Substitutions in a nanobody against a Ruegeria acyl-CoA thioesterase

Target, an acyl-CoA thioesterase from an unclassified Ruegeria: MNEQKFRISKHYEPIKATDLRGYGVPEPWNFGVGFRATFGDLDAQNHVSNVKCLRWIEAFRMAYLRAYGWPEYATPGANLMVIRRFQIDYLKPVHLDDDVIVTGRTVQVGRSSCTMEYAIWGNGQIATASAVLVFLDQHGTKSDLPGTLRPLMIEWDGAQPR

Starting nanobody: QVQLQESGGGLVQTGGSLRLSCKASGRWSSIVILAWSRQAPGKQREFVASIVARSGKTYYSGSVKGRFTVSRDNAKETVYLQMNDLKPEDSAVYYCAAFVPLDGSESREVKIYWGRGTQVTVSS

Modelled complex:
């Protein structure tokens, strides 16, 4: 059978909604980052390690938080974001030299927390995930969401305030 | 390019009121969020209030909710912060910020333009 390998033109950079549609990523996913599986990502069974999906989502989340109005994220002196809960479902394997897109959006926001959903795309969905993020000051005390995260999560992602 | 100029800061007694103004020049119609932040000596800059340009929805930090009101005047291209019931812990340099999408209305990436700041000092 002649199958087209899933390929993207740019990696490790934000991908806007119109380009996501061109890759077959549907609504409501409007922000993504692309990656390529490399030899160092393989596990002992010669598949891309399940742990690598978590690393891709982490890299995506850094780009997301900075793009949504918290450019100080992960710089010295900035407030902190920690993961309180993370859940992932693995749907398809990833192989050497595969391209993937990680997409994500915030579905719910509180004062000091939010819930994000993620999907990883290749030929269809490779994985789905969710996380609860908690925002802290440098003393470890819960804080308001930094910068413009809250209003942009609501305006751009449709996050439900709680 | 967006340039922001704050005014209205000063010295006020505990329980008093001040109104800050921030005049924007350039690209007003491209701004998606207008915000106020503040920074006290030895502390990090913290979010105070914001207003979504399109919807007019407002957001406040817990420390100022019920006491501060953010608003805007599109004709004057100005955002305001009305500060009531001021407390000594409100003393800080207050900064205006404008959030502008990098690539038009379809961009999900913002650039932040900051004003120079205006000092607010609340005496006990």
């Amino acid at each position: 059978m002649n199958e087209q390998k899933f390929r993207i033109s740019k990696h490790y950079e934000p991908i806007k909604a119109t380009d996501l549609r061109g890759y077959g990523v549907p609504e409501p996913w409007n922000f993504g980052v692309g990656f390529r599986a490399t030899f160092g990502d393989l596990d002992a069974q010669n598949h891309v390690s399940n742990v690598k999906c978590l690393r891709w989502i982490e890299a995506f989340r850094m780009a997301y938080l900075r793009a949504y109005g918290w450019p100080e994220y992960a710089t010295p002196g900035a407030n902190l974001m920690v993961i309180r809960r993370f859940q992932i479902d693995y749907l398809k394997p990833v192989h050497l030299d595969d391209d993937v897109i990680v997409t994500g959006r915030t579905v719910q926001v509180g004062r000091s927390s939010c819930t994000m959903e993620y999907a990883i795309w290749g030929n269809g969905q490779i994985a789905t995930a969710s996380a609860v993020l908690v925002f802290l000051d440098q003393h470890g005390t819960k804080s308001d969401l930094p910068g413009t995260l809250r209003p942009l999560m609501i305006e751009w992602d449709g996050a439900q305030p709680r | 390019q967006v340039q922001l100029q704050e005014s209205g800061g000063g010295l006020v007694q505990t329980g008093g009121s001040l109104r800050l103004s921030c005049k924007a020049s350039g690209r007003w119609s491209s701004i998606v969020i207008l915000a106020w932040s503040r920074q006290a000596p030895g502390k990090q800059r913290e979010f105070v209030a914001s207003i979504v340009a399109r919807s007019g929805k407002t957001y406040y930090s817990g420390s100022v909710k019920g006491r501060f009101t953010v608003s805007r005047d599109n004709a004057k291209e100005t955002v305001y912060l009305q500060m009531n019931d001021l407390k000594p812990e409100d003393s800080a340099v207050y900064y205006c910020a404008a959030f502008v999408p990098l690539d038009g209305s379809e961009s999900r990436e913002v650039k932040i333009y900051w004003g120079r700041g205006t000092q607010v000092t609340v005496s006990s």

The site centres on a target helix bearing Pro151, Leu152 and Trp156, with nearby Thr148 and the stretch from Ala67 to Pro71. All three CDR loops of the binder reach it. Numbering is sequential along each chain and follows no antibody scheme. Nothing here is measured: structures are predicted, and each outcome comes from comparing the scores of modelled interfaces.

What does Ile33→Val in the binder's CDR1 do?

Result: Predicted binding is improved, and this design becomes the incumbent, the best so far and the basis for further substitution. Valine keeps isoleucine's contacts with target Thr148 and Leu152 but gives up Pro151. Elsewhere, binder Arg54 gains a salt bridge to target Glu155, and binder Arg108 settles against target Tyr68, so the benefit may be indirect.

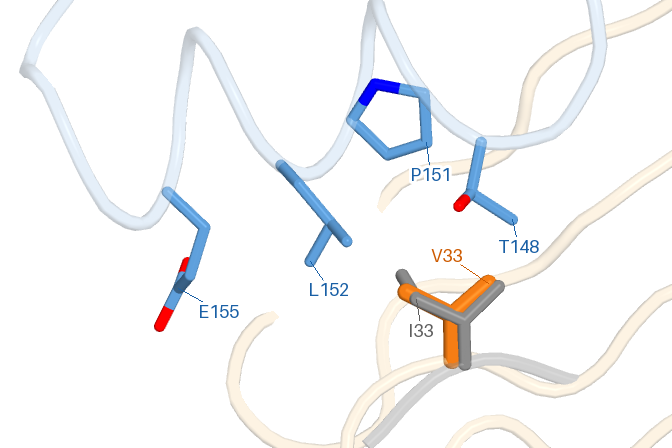
Ile33→Val, with the old side chain gray, the new one orange, and target Thr148, Pro151, Leu152 and Glu155 blue. The close-ups each come from a single predicted structure, whose polar contacts are dashed; only those that persist from model to model count as bonds in the text.

How does Arg108→Met in CDR3 fare?

Result: Computed binding goes down sharply. Arginine lies against target Asn30, Phe31, Tyr68 and Trp156, hydrogen-bonds to Tyr68 and the Trp156 backbone, and forms a salt bridge with Asp157. Methionine is long but has neither charge nor hydrogen-bond donors, which may be why this design cannot be placed reliably.

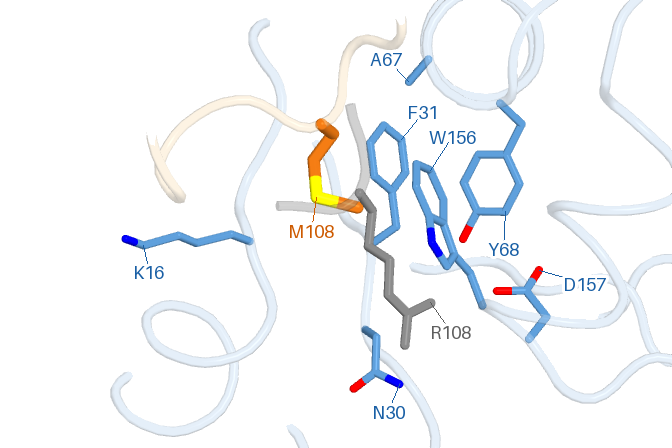
Arg108→Met with target Asn30, Phe31, Tyr68, Trp156 and Asp157.

What follows from Glu109→Gln, next along the loop?

Result: The substitution is predicted to be neutral and is not kept. Both side chains rest against target Pro14 and Ala67, suggesting that the negative charge contributes little.

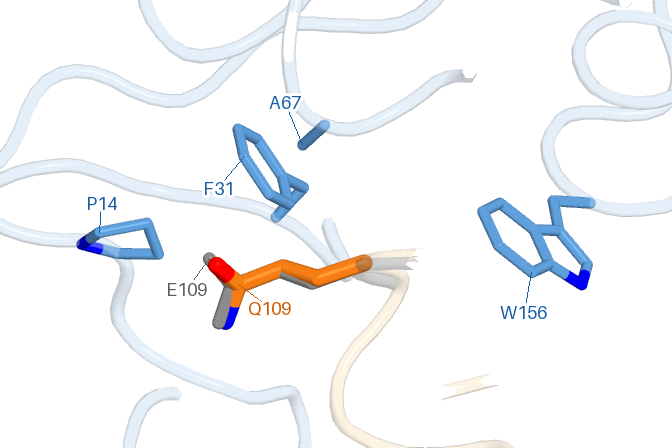
Glu109→Gln beside target Pro14 and Ala67.

How does Ser107→Lys in CDR3 compare?

Result: It scores below the incumbent. Serine only grazes target Trp156, and lysine only grazes target Pro14 and Lys16, while binder Arg108 loses its hydrogen bond to target Tyr68. A positive charge near target Lys16 may unsettle the loop.

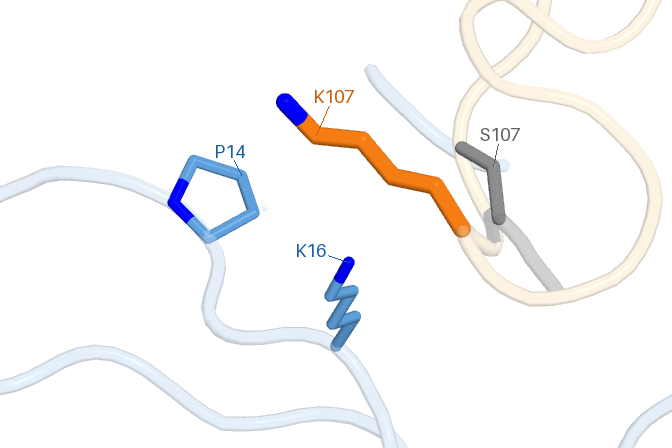
Ser107→Lys near target Pro14 and Lys16.

What is the effect of Pro101→Leu in CDR3?

Result: It is predicted to be highly damaging, and no dependable complex emerges. Proline makes only marginal contact with target Trp156, too little to explain the loss. Its rigid ring may help hold CDR3 in shape.

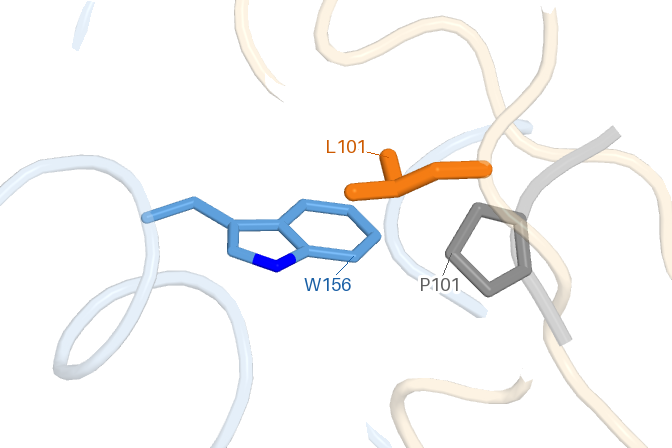
Pro101→Leu near target Trp156.

What happens with Ile112→Tyr, late in CDR3?

Result: Predicted binding is greatly reduced. Isoleucine makes a nonpolar contact with target Pro71, whereas the tyrosine design has no trustworthy placement. The larger, hydroxyl-tipped ring may not fit there.

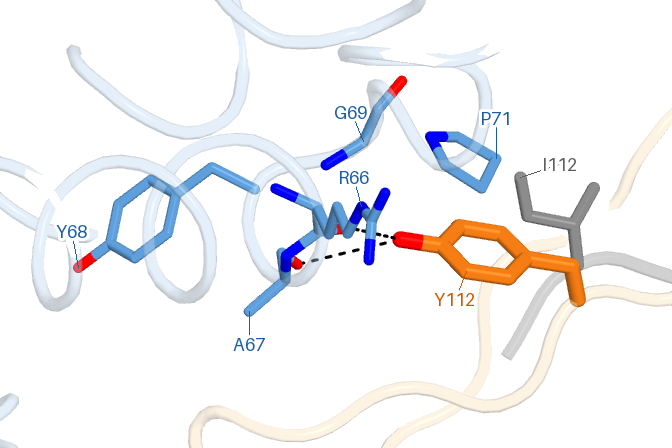
Ile112→Tyr with target Tyr68, Gly69 and Pro71.

In CDR2, what does Tyr59→Val do?

Result: The design scores far below the incumbent, and its position on the target is uncertain. Tyrosine spreads across target Arg150, Pro151 and Ile154, a helical surface that valine is probably too short to cover.

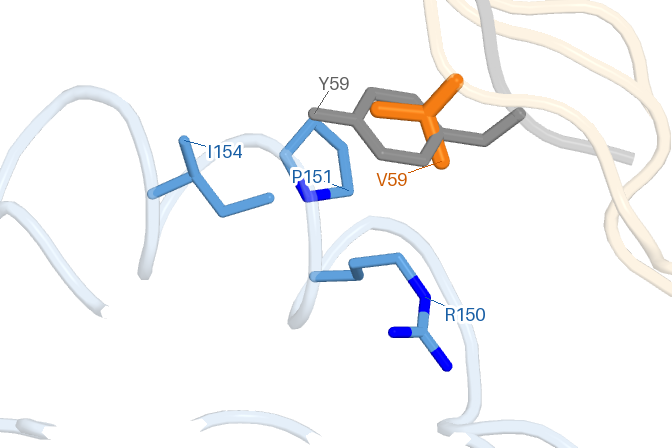
Tyr59→Val facing target Arg150, Pro151 and Ile154.

How does the binder respond to Arg108→His?

Result: Computed binding goes down. Histidine still meets target Asn30, Phe31, Tyr68 and Trp156, but arginine's hydrogen bonds and its salt bridge to Asp157 disappear. Target Glu155 also loses its salt bridge with binder Arg54, while gaining contact with binder Val52. Filling the space apparently cannot replace the polar bonds.

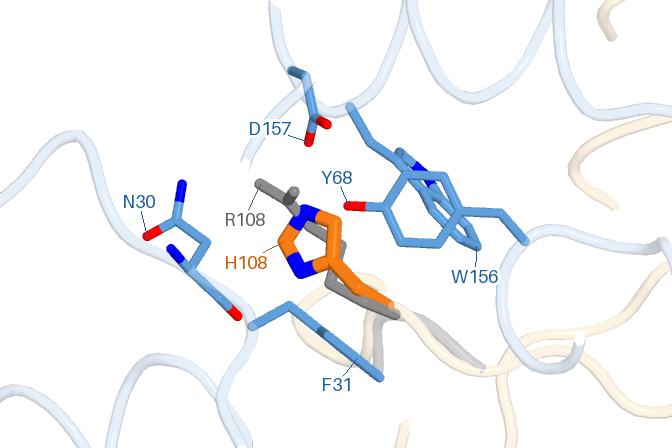
Arg108→His among target Asn30, Phe31, Tyr68, Trp156 and Asp157.

What about Arg108→Val?

Result: This is predicted to be strongly deleterious, with no credible binding mode. A short, branched hydrocarbon cannot make arginine's polar bonds and probably falls short of the target's aromatic rings.

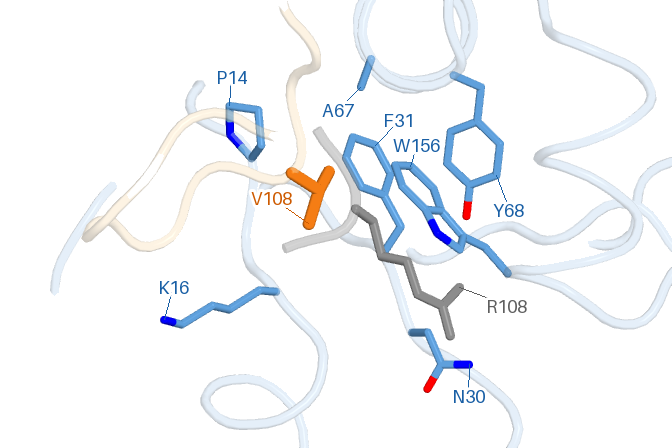
Arg108→Val with target Asn30, Phe31, Tyr68 and Trp156.

Back in CDR1, how does Val33→Phe fare?

Result: Predicted binding is much reduced. Phenylalanine adds target Pro151 to valine's Thr148 and Leu152 contacts, and binder Phe47 now reaches target Gly147, Thr148 and Pro151. However, binder Arg54 loses its salt bridge to target Glu155, binder Tyr59 leaves target Arg150, and the binder Gly62 backbone loses its hydrogen bond to target Asp144. The bulky ring seems to shift the binder at a cost the new contacts do not repay.

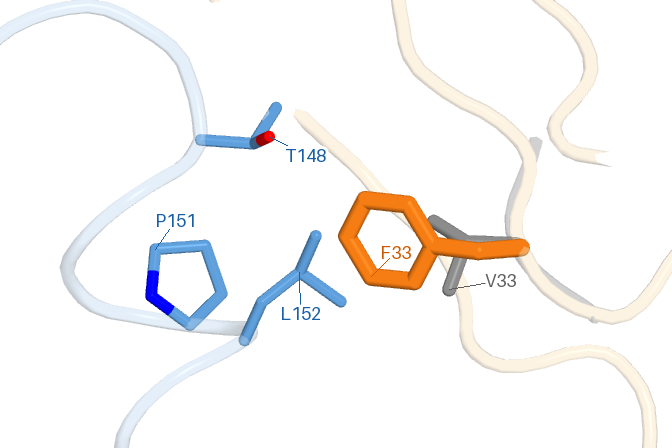
Val33→Phe with target Thr148, Pro151 and Leu152, the old binder laid onto the new pose.

What does Tyr59→Pro do in CDR2?

Result: Computed binding drops steeply, and the complex cannot be modelled with confidence. Proline lacks the broad ring that covers target Arg150, Pro151 and Ile154, and it may also distort the binder's backbone.

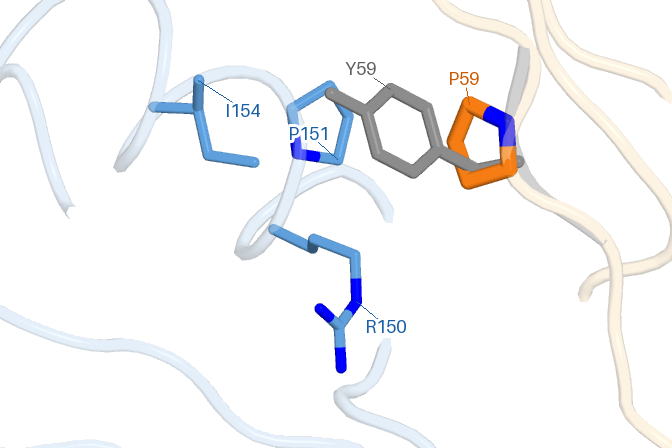
Tyr59→Pro with target Arg150, Pro151 and Ile154, the variant laid onto the earlier pose.

How does Val32→Thr in CDR1 compare?

Result: It scores below the incumbent. Valine lightly brushes target Leu152 and Trp156, and threonine brushes only Leu152. Such faint contacts explain little, though a hydroxyl may suit this nonpolar spot less than a methyl does.

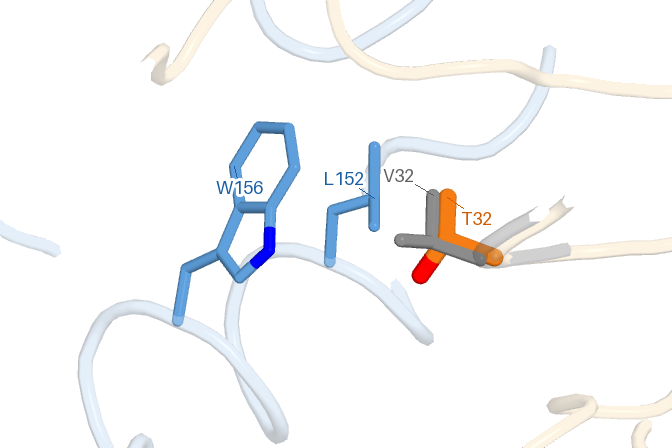
Val32→Thr near target Leu152 and Trp156.

What comes of Arg108→Asn in CDR3?

Result: It is predicted to be severely damaging, leaving the binder without a reliable placement. Asparagine can form hydrogen bonds, but it is uncharged and probably too short to link target Tyr68, Trp156 and Asp157 as arginine does.

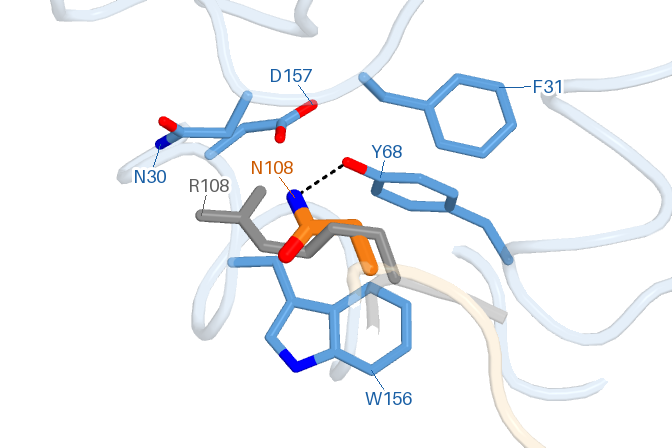
Arg108→Asn with target Asn30, Phe31, Tyr68, Trp156 and Asp157.

And Arg108→Tyr?

Result: The design scores far below the incumbent, and its binding mode is unresolved. Tyrosine offers a ring to the aromatic residues around arginine's site, but it cannot form the salt bridge to target Asp157 and may be too bulky.

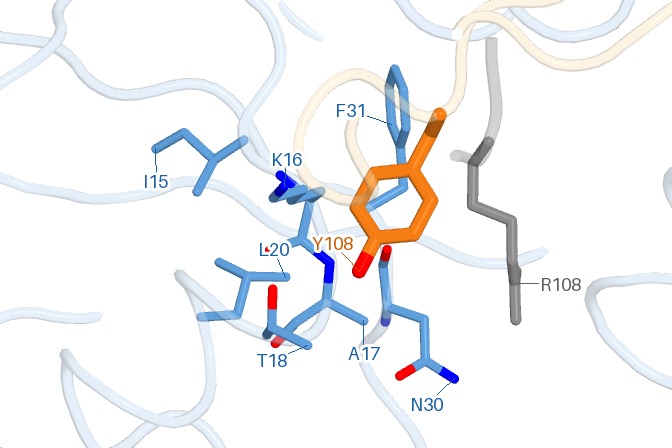
Arg108→Tyr with target Lys16, Thr18, Asn30 and Phe31, the variant laid onto the earlier pose.

What is the effect of Val33→Leu in CDR1?

Result: Computed binding goes up greatly, making this design the incumbent. Leucine keeps target Thr148 and trades Leu152 for Pro151. Binder Phe47 gains contact with target Gly147 and Thr148, and binder Ser50 hydrogen-bonds to the Gly147 backbone, although binder Gly62 loses its bond to target Asp144. Leucine branches farther from the backbone than valine or isoleucine and is smaller than phenylalanine, which may let the surfaces close together without crowding.

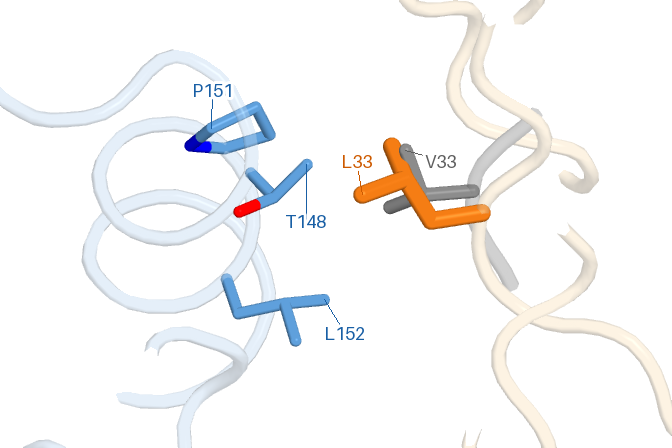
Val33→Leu beside target Thr148, Pro151 and Leu152.

With Leu33 in place, what does Phe99→Leu in CDR3 do?

Result: It is predicted to be beneficial and is kept. Phenylalanine touches target Gly69 and Thr148, and leucine retains only Thr148. Binder Gln44 gains a hydrogen bond to the target Gly77 backbone, while binder Phe47 leaves Thr148 and binder Ser50 loses its bond to target Gly147. These mixed changes give no clear cause, though the smaller side chain may let the binder seat better.

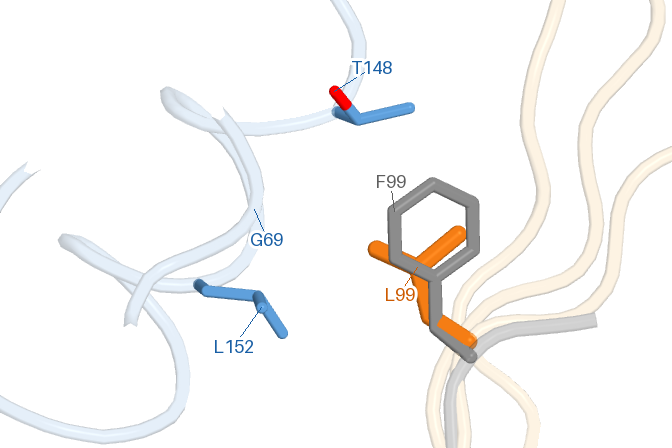
Phe99→Leu with target Gly69, Thr148 and Leu152.

The best design overall carries Ile33→Leu + Phe99→Leu and scores far above the start: QVQLQESGGGLVQTGGSLRLSCKASGRWSSIVLLAWSRQAPGKQREFVASIVARSGKTYYSGSVKGRFTVSRDNAKETVYLQMNDLKPEDSAVYYCAALVPLDGSESREVKIYWGRGTQVTVSS

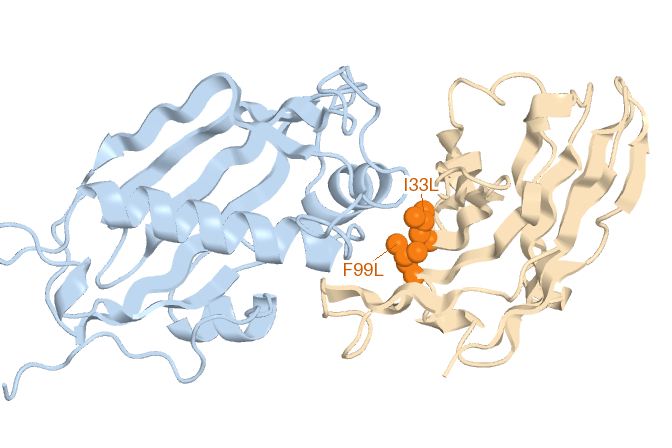
The final complex, with the target pale blue, the binder pale orange, and Ile33→Leu + Phe99→Leu as orange spheres.

Against this target, the predictions favor arginine at binder position 108, where it combines contact with target Phe31, Tyr68 and Trp156 with hydrogen bonds and a salt bridge to Asp157. Methionine, histidine, valine, asparagine and tyrosine all fall short. They also favor binder Tyr59 across target Pro151 and Ile154, and medium-sized aliphatic side chains elsewhere: leucine at binder positions 33 and 99 around target Thr148, and isoleucine at 112 against target Pro71.

On the binder, the predictions favor keeping Pro101 and Val32, while position 109 accepts glutamate or glutamine. They argue against phenylalanine at 33, tyrosine at 112, valine or proline at 59, and lysine at 107.